# Nanobody variants against a MafI family immunity protein

A helical glycine, with no side chain to cover its backbone, marked the binding site on this MafI family immunity protein from Chloroflexota. Aromatic and acidic residues lay around it. All structures and outcomes described here were predicted computationally, and none was measured.

Target sequence: MILTRQTVSDKLLEYLNQHITLADLVDWAENTFVDGVLEPDEDVDLLNDILGYLAAADTAQFPLTWDVCADFLDKLGVKVQVVAVRQAS

Starting nanobody: QVQLVETGGGLVQPGGSLRLSCTASGFTFSKNFMNWVRQAPGKGLEWLSGILGDGRNTYYADSVKGRFTISRDNAKNTLYLQMNSLQPDDTAVYFCAKLTPFEFKHLDRGGAGIWGQGTQVTVSS

A model of the two together, with the target as the first chain:
């Protein structure tokens, strides 16, 4: 698997959009951290830091909070804003 | 020769504060996730806090959130832990560690990451 910033951001967005579970994201990140091959010229330190965190996000020590997700996406080139719309009664 | 050296431990009264320092050498400090971990007497390792290489993101265990603050000065290759409102249950050896959260998750096998020698913090009247 060839890894880019987009590969990682797309997977994190799949989680945030509820298309995959936290367990799915953690398993993906662990396999990717161990077996992934980075595209030439990608920032190895950035991707390894993010993947290394995501691979442990099923632990109490490294919770995957909104703040963490937003920061990771920003560093991967994705700006995220939360918009809430009041439902009609 | 990769080294991490902790300083700043000691004896403090309940409610007191301490600031721990960890000086790094032998690797590119600014590009590595860094951690504080403690081990209380007769207990296992407890991860406390982590910080990404650029210092922008900080992470805390619930047990220390709001009381402890991790920071780094990449120009001085130094990691810090400011500990406030210390209580007797905070008594432990405090370690500075270079490891990813994934490496910590699998820490029950020794040899992962780079660790300092630890510094003793004792909170007692």

Numbering runs sequentially along each chain and follows no antibody scheme. The binder's CDR3 covered that glycine, target G52, while CDR2 faced target D71 and K75. Each mutant was made from and compared with the baseline, the best design at that point.

1. R56S shortened a CDR2 arginine that formed salt bridges with target D71 and D74 and lay against K75. The score was essentially unchanged, and the baseline stayed. S56 hydrogen-bonded to target K75, and binder H106 to target E30, perhaps offsetting the lost bridges.

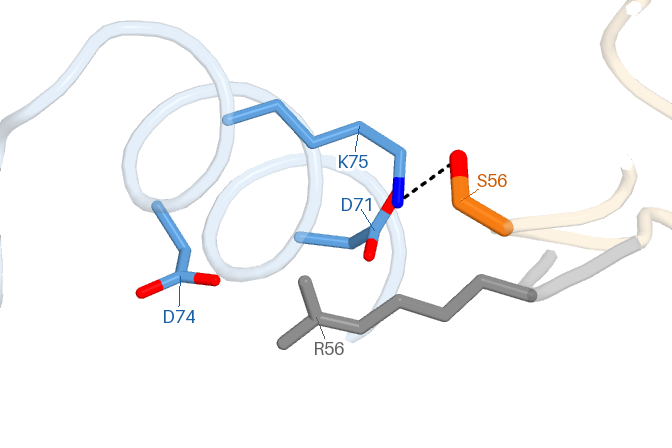
R56S beside target D71, D74 and K75, with the old side chain gray, the new one orange and target residues blue. In every panel, a dashed line is a polar contact in that particular model; the discussion ignores those that don't recur across predictions.

2. P101F replaced a CDR3 proline nestled against target G52, Y53 and F62. The edit was computed to be unfavorable and was dropped. The mutant could not be placed reliably, so crowding by the larger ring was only a possible explanation.

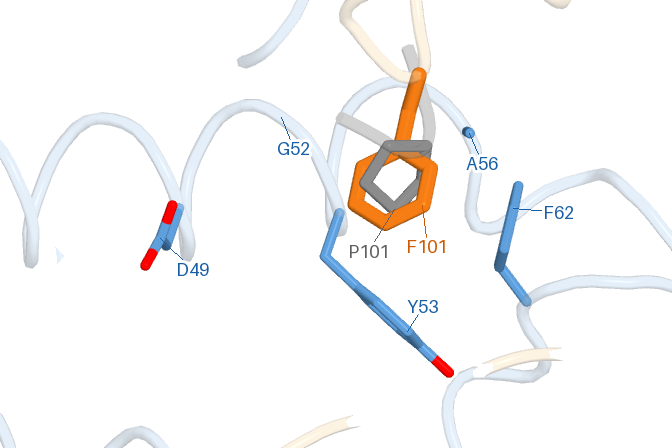
P101F with target G52, Y53 and F62.

3. P101W and F102N changed that proline and its neighbor, which touched target E30, F33, V34, G52 and A55 and shared a backbone hydrogen bond with G52. The pair was inferior by the score and was not kept. Its binding geometry was uncertain, and neither edit could be blamed alone.

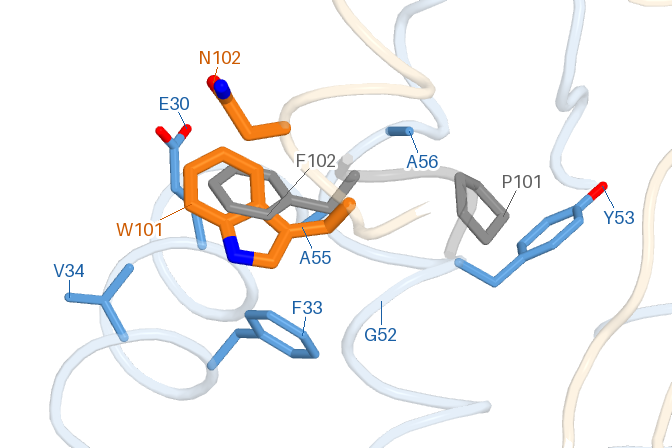
P101W and F102N, overlaid on the baseline pose, near target F33, G52 and Y53.

4. F102L put an aliphatic side chain in place of the ring lying between target F33 and G52. This was computed to be neutral, and F102 stayed. L102 still reached target E30, F33 and A55, suggesting that nonpolar bulk mattered more here than aromaticity.

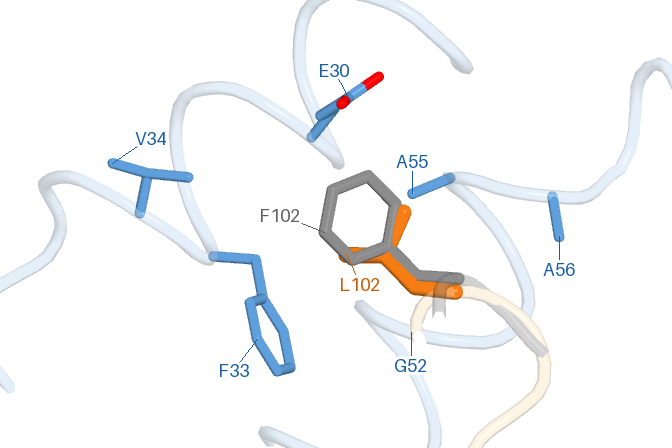
F102L among target E30, F33, G52 and A55.

5. N57F removed a CDR2 amide that hydrogen-bonded to target D71 and K75. It was predicted to stabilize the complex greatly, and the mutant became the baseline. F57 lay across target D67, V68 and D71, while binder K31 gained a salt bridge to target D43. Covering this helix face probably paid better than hydrogen bonds that competed with water.

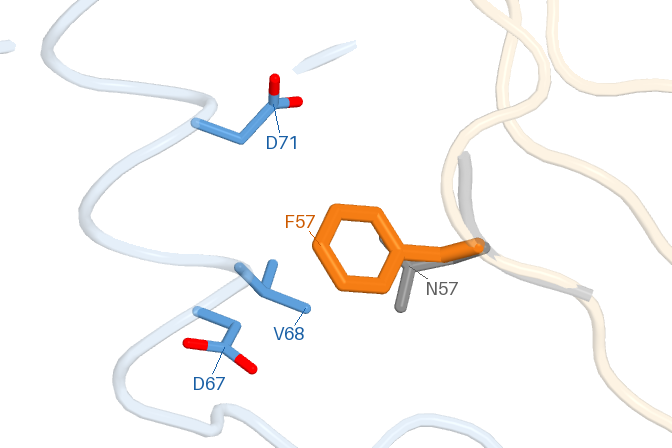
N57F against target D67, V68 and D71, with the earlier binder overlaid on the mutant's pose.

6. G53D added a carboxylate where a CDR2 glycine had only grazed target D49. The score hardly moved, so the edit was left out. D53 formed a salt bridge with target K75 but sat near D49 and D71, and attraction and repulsion may have cancelled.

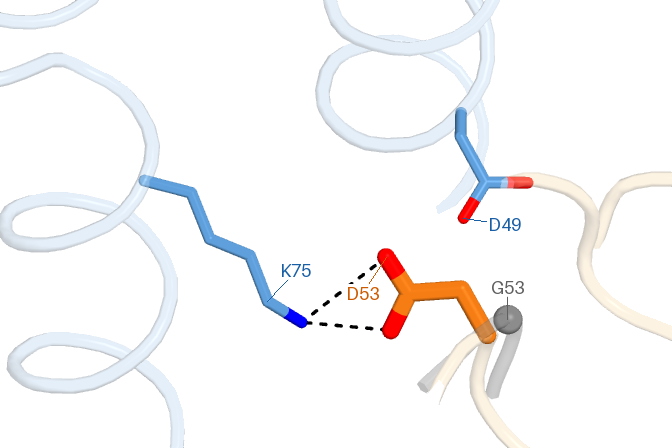
G53D with target D49 and K75.

7. F57V exchanged the ring on target D67, V68 and D71 for a short, branched side chain. The mutant was far inferior by the score and was discarded. V57 merely brushed target V68, so hydrophobicity without reach appeared insufficient.

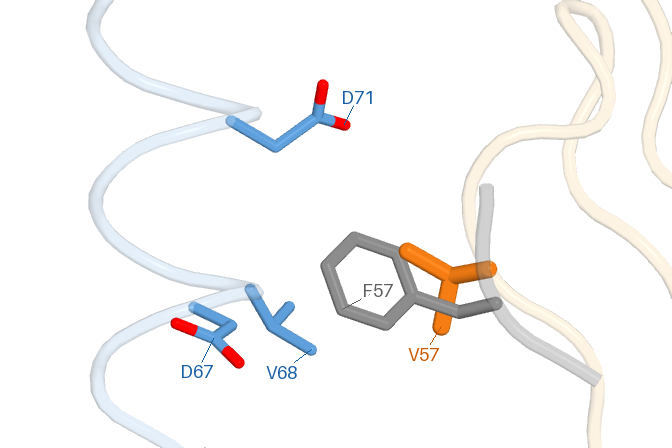
F57V facing target D67, V68 and D71.

8. F57N and Y59Q replaced two CDR2 aromatics. F57 had covered the helix around target V68, while Y59 had hydrogen-bonded to target Y53 and rested against Y53 and F62. Computed to be strongly unfavorable, the pair was dropped. N57 and Q59 hydrogen-bonded to target D71 and Y53 respectively, but most of the packing vanished. Reversing N57F could have accounted for the decline, leaving the effect of Y59Q unclear.

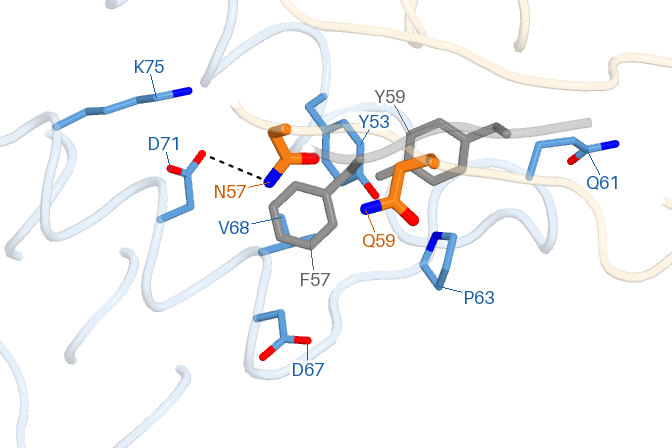
F57N and Y59Q near target Y53, D67, V68 and D71.

9. F102N and K105T altered two CDR3 residues. F102 had lain over target F33 and G52, while K105 had paired with target D58, hydrogen-bonded to the A55 backbone and touched A56 and T59. The edits were predicted to destabilize the complex severely and were rejected. No dependable pose emerged. Losing both nonpolar cover and a charge pair was a plausible cause, but their shares were unknown.

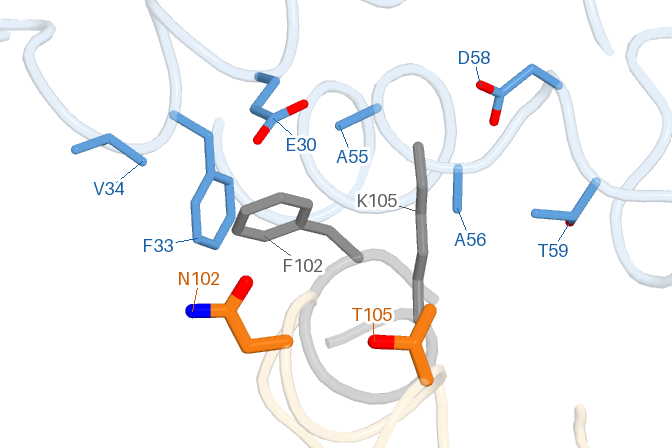
F102N and K105T, overlaid on the baseline pose, near target F33, A55 and D58.

10. F57W enlarged the ring resting on target D67, V68 and D71. The mutant was inferior by the score, and F57 remained. W57 kept those partners and added a hydrogen bond to D71, so the contacts did not explain the result. The indole may have been too bulky to sit comfortably.

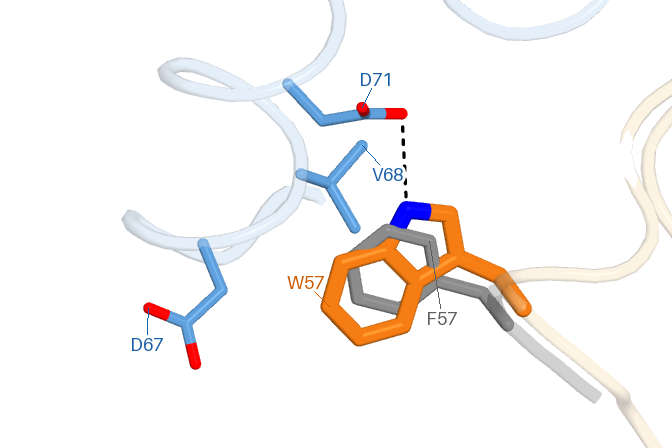
F57W beside target D67, V68 and D71.

11. P101V replaced the proline, which in this baseline touched target Y53 and F62. The edit was computed to be highly unfavorable and was set aside. V101 kept both contacts and reached target A56, but binder T28 and K31 lost target D45, and binder F33 lost target F62. As with the aromatic replacements, the loop may have needed proline's compact, constrained shape.

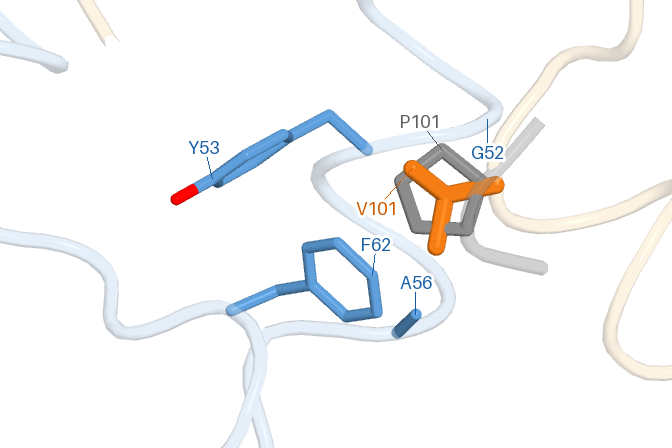
P101V with target G52, Y53, A56 and F62.

12. L52N put an amide in place of a CDR2 leucine that now leaned on target F72. Superior by the score, this mutant became the baseline. N52 made only glancing contact with target D71 and K75, and some CDR1 contacts disappeared, so the contacts offered no clear reason. A polar residue may simply have suited these charged surroundings.

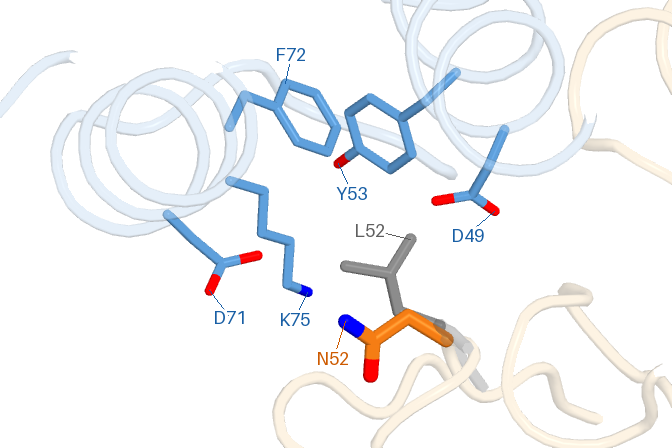
L52N among target D49, D71, F72 and K75.

13. F57S and K105R removed the ring over target V68 and lengthened the basic residue that engaged target A55, A56, D58 and T59. Together they were predicted to destabilize the complex greatly, and the baseline stood. S57 found no lasting partner, whereas R105 preserved the salt bridge and backbone hydrogen bond. The missing ring seemed the likelier cause, though this mutant could not establish that.

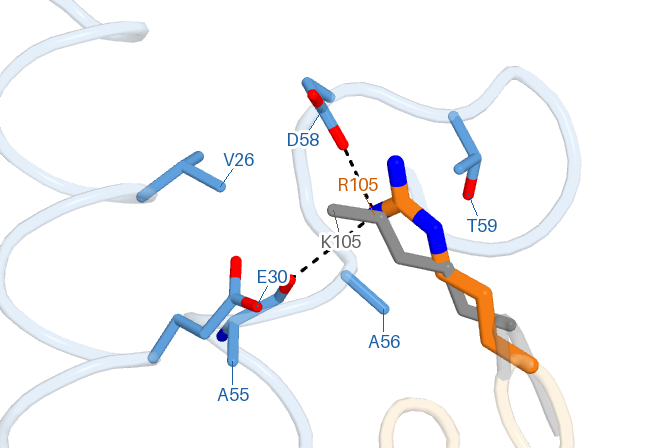
K105R near target E30, A55, D58 and T59.

14. K105R alone replaced the lysine linked to target D58 and the A55 backbone. It was level with the baseline by the score, and K105 stayed. Here R105 touched only target T59, while binder E103 gained contact with target F33, perhaps in compensation. This tolerance pointed to F57S as the source of the previous mutant's decline.

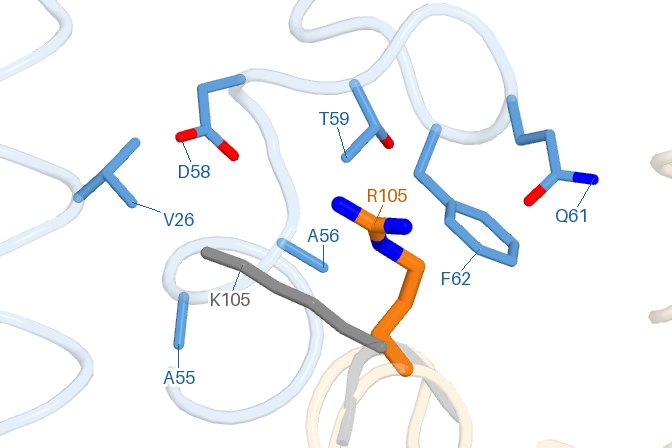
K105R with target A55, D58, T59 and F62.

15. G53D and F104I changed a glycine with no persistent target contact and a CDR3 ring that touched target F62. The combination was computed to be favorable, and both edits entered the baseline. D53 again paired with target K75 close to D49 and D71, I104 retained target F62, and binder F33 regained a backbone hydrogen bond to target D49. G53D had been neutral before L52N, so the gain could have come from F104I, the new neighbor at 52 or their combination.

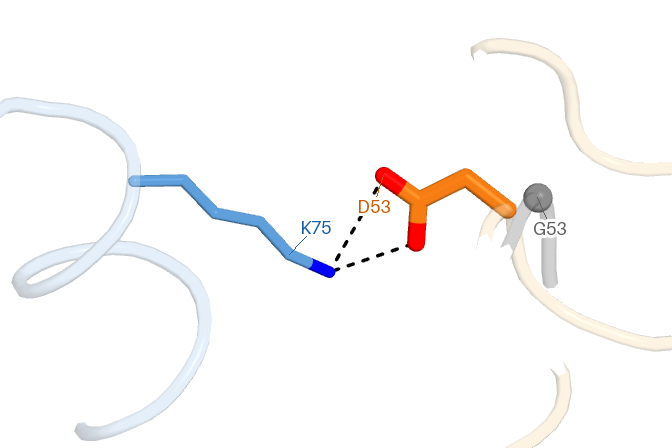
G53D beside target K75.

16. Y59L and P101V replaced two residues that both contacted target Y53 and F62, with the proline also touching G52. The mutant was inferior by the score and was not carried forward. L59 kept only target F62, giving up the hydrogen bond to Y53, while binder V101 and T100 lost contact with target G52. The earlier P101V result made that edit a likely contributor, but Y59L was never isolated.

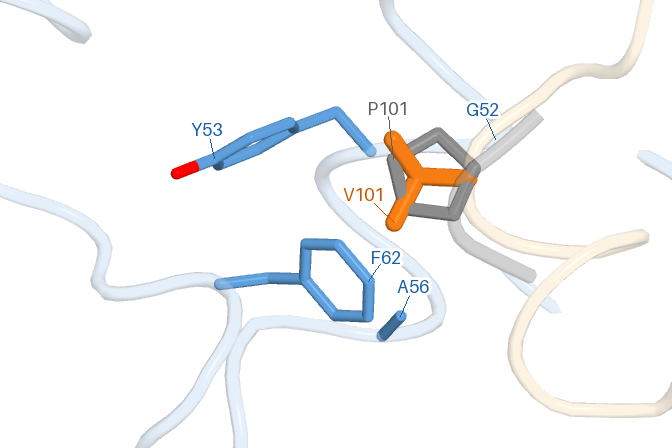
P101V near target G52, Y53, A56 and F62.

17. F57M swapped the ring on target D67, V68 and D71 for a flexible thioether. Predicted stability was about the same, and F57 was retained. M57 reached the same residues, suggesting that this surface needed a nonpolar side chain of suitable length, aromatic or not.

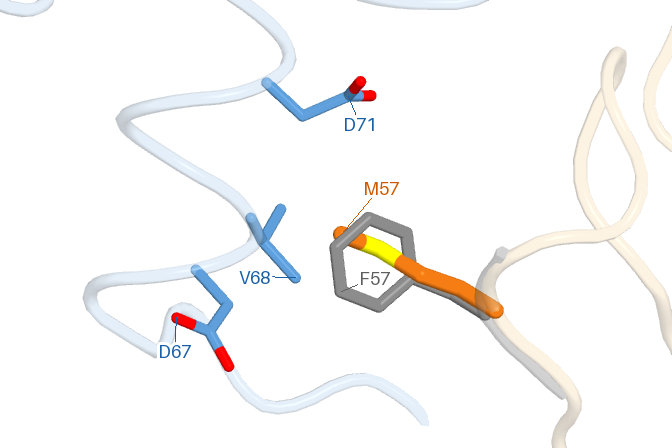
F57M against target D67, V68 and D71.

The best design carried L52N, G53D, N57F and F104I. It was far superior to the start by the score, and its interface was predicted with confidence.

Final sequence: QVQLVETGGGLVQPGGSLRLSCTASGFTFSKNFMNWVRQAPGKGLEWLSGINDDGRFTYYADSVKGRFTISRDNAKNTLYLQMNSLQPDDTAVYFCAKLTPFEIKHLDRGGAGIWGQGTQVTVSS

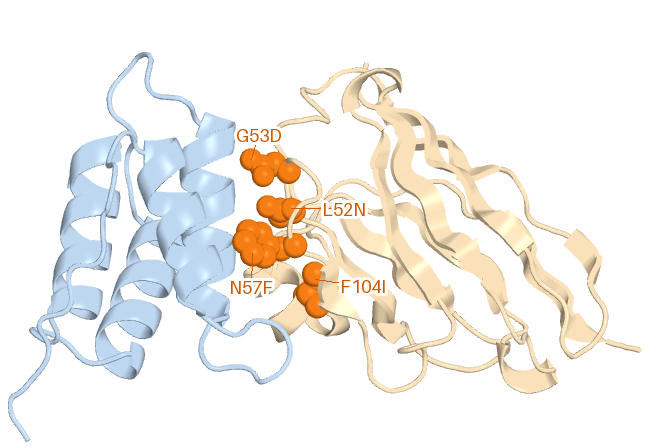
The whole final complex, with the target pale blue, the binder pale orange and side chains that differ from the start as orange spheres.

The predictions most clearly favored phenylalanine or methionine at binder position 57, spanning target D67, V68 and D71 despite the acidity of that patch. In CDR3 they favored proline at 101 against target G52, Y53 and F62, and phenylalanine or leucine at 102 against target F33 and A55. Binder Y59 on target Y53 and a basic residue at 105 near target D58 looked worth keeping, although each was removed only alongside another edit.

Around this core, asparagine was preferred to leucine at binder position 52, D53 and I104 were favored as a pair, and the salt bridges of R56 appeared dispensable. The predictions argued against short or polar side chains at 57 and, less strongly, against tryptophan there. They also disfavored every tested replacement of P101 and both mutants carrying asparagine at 102.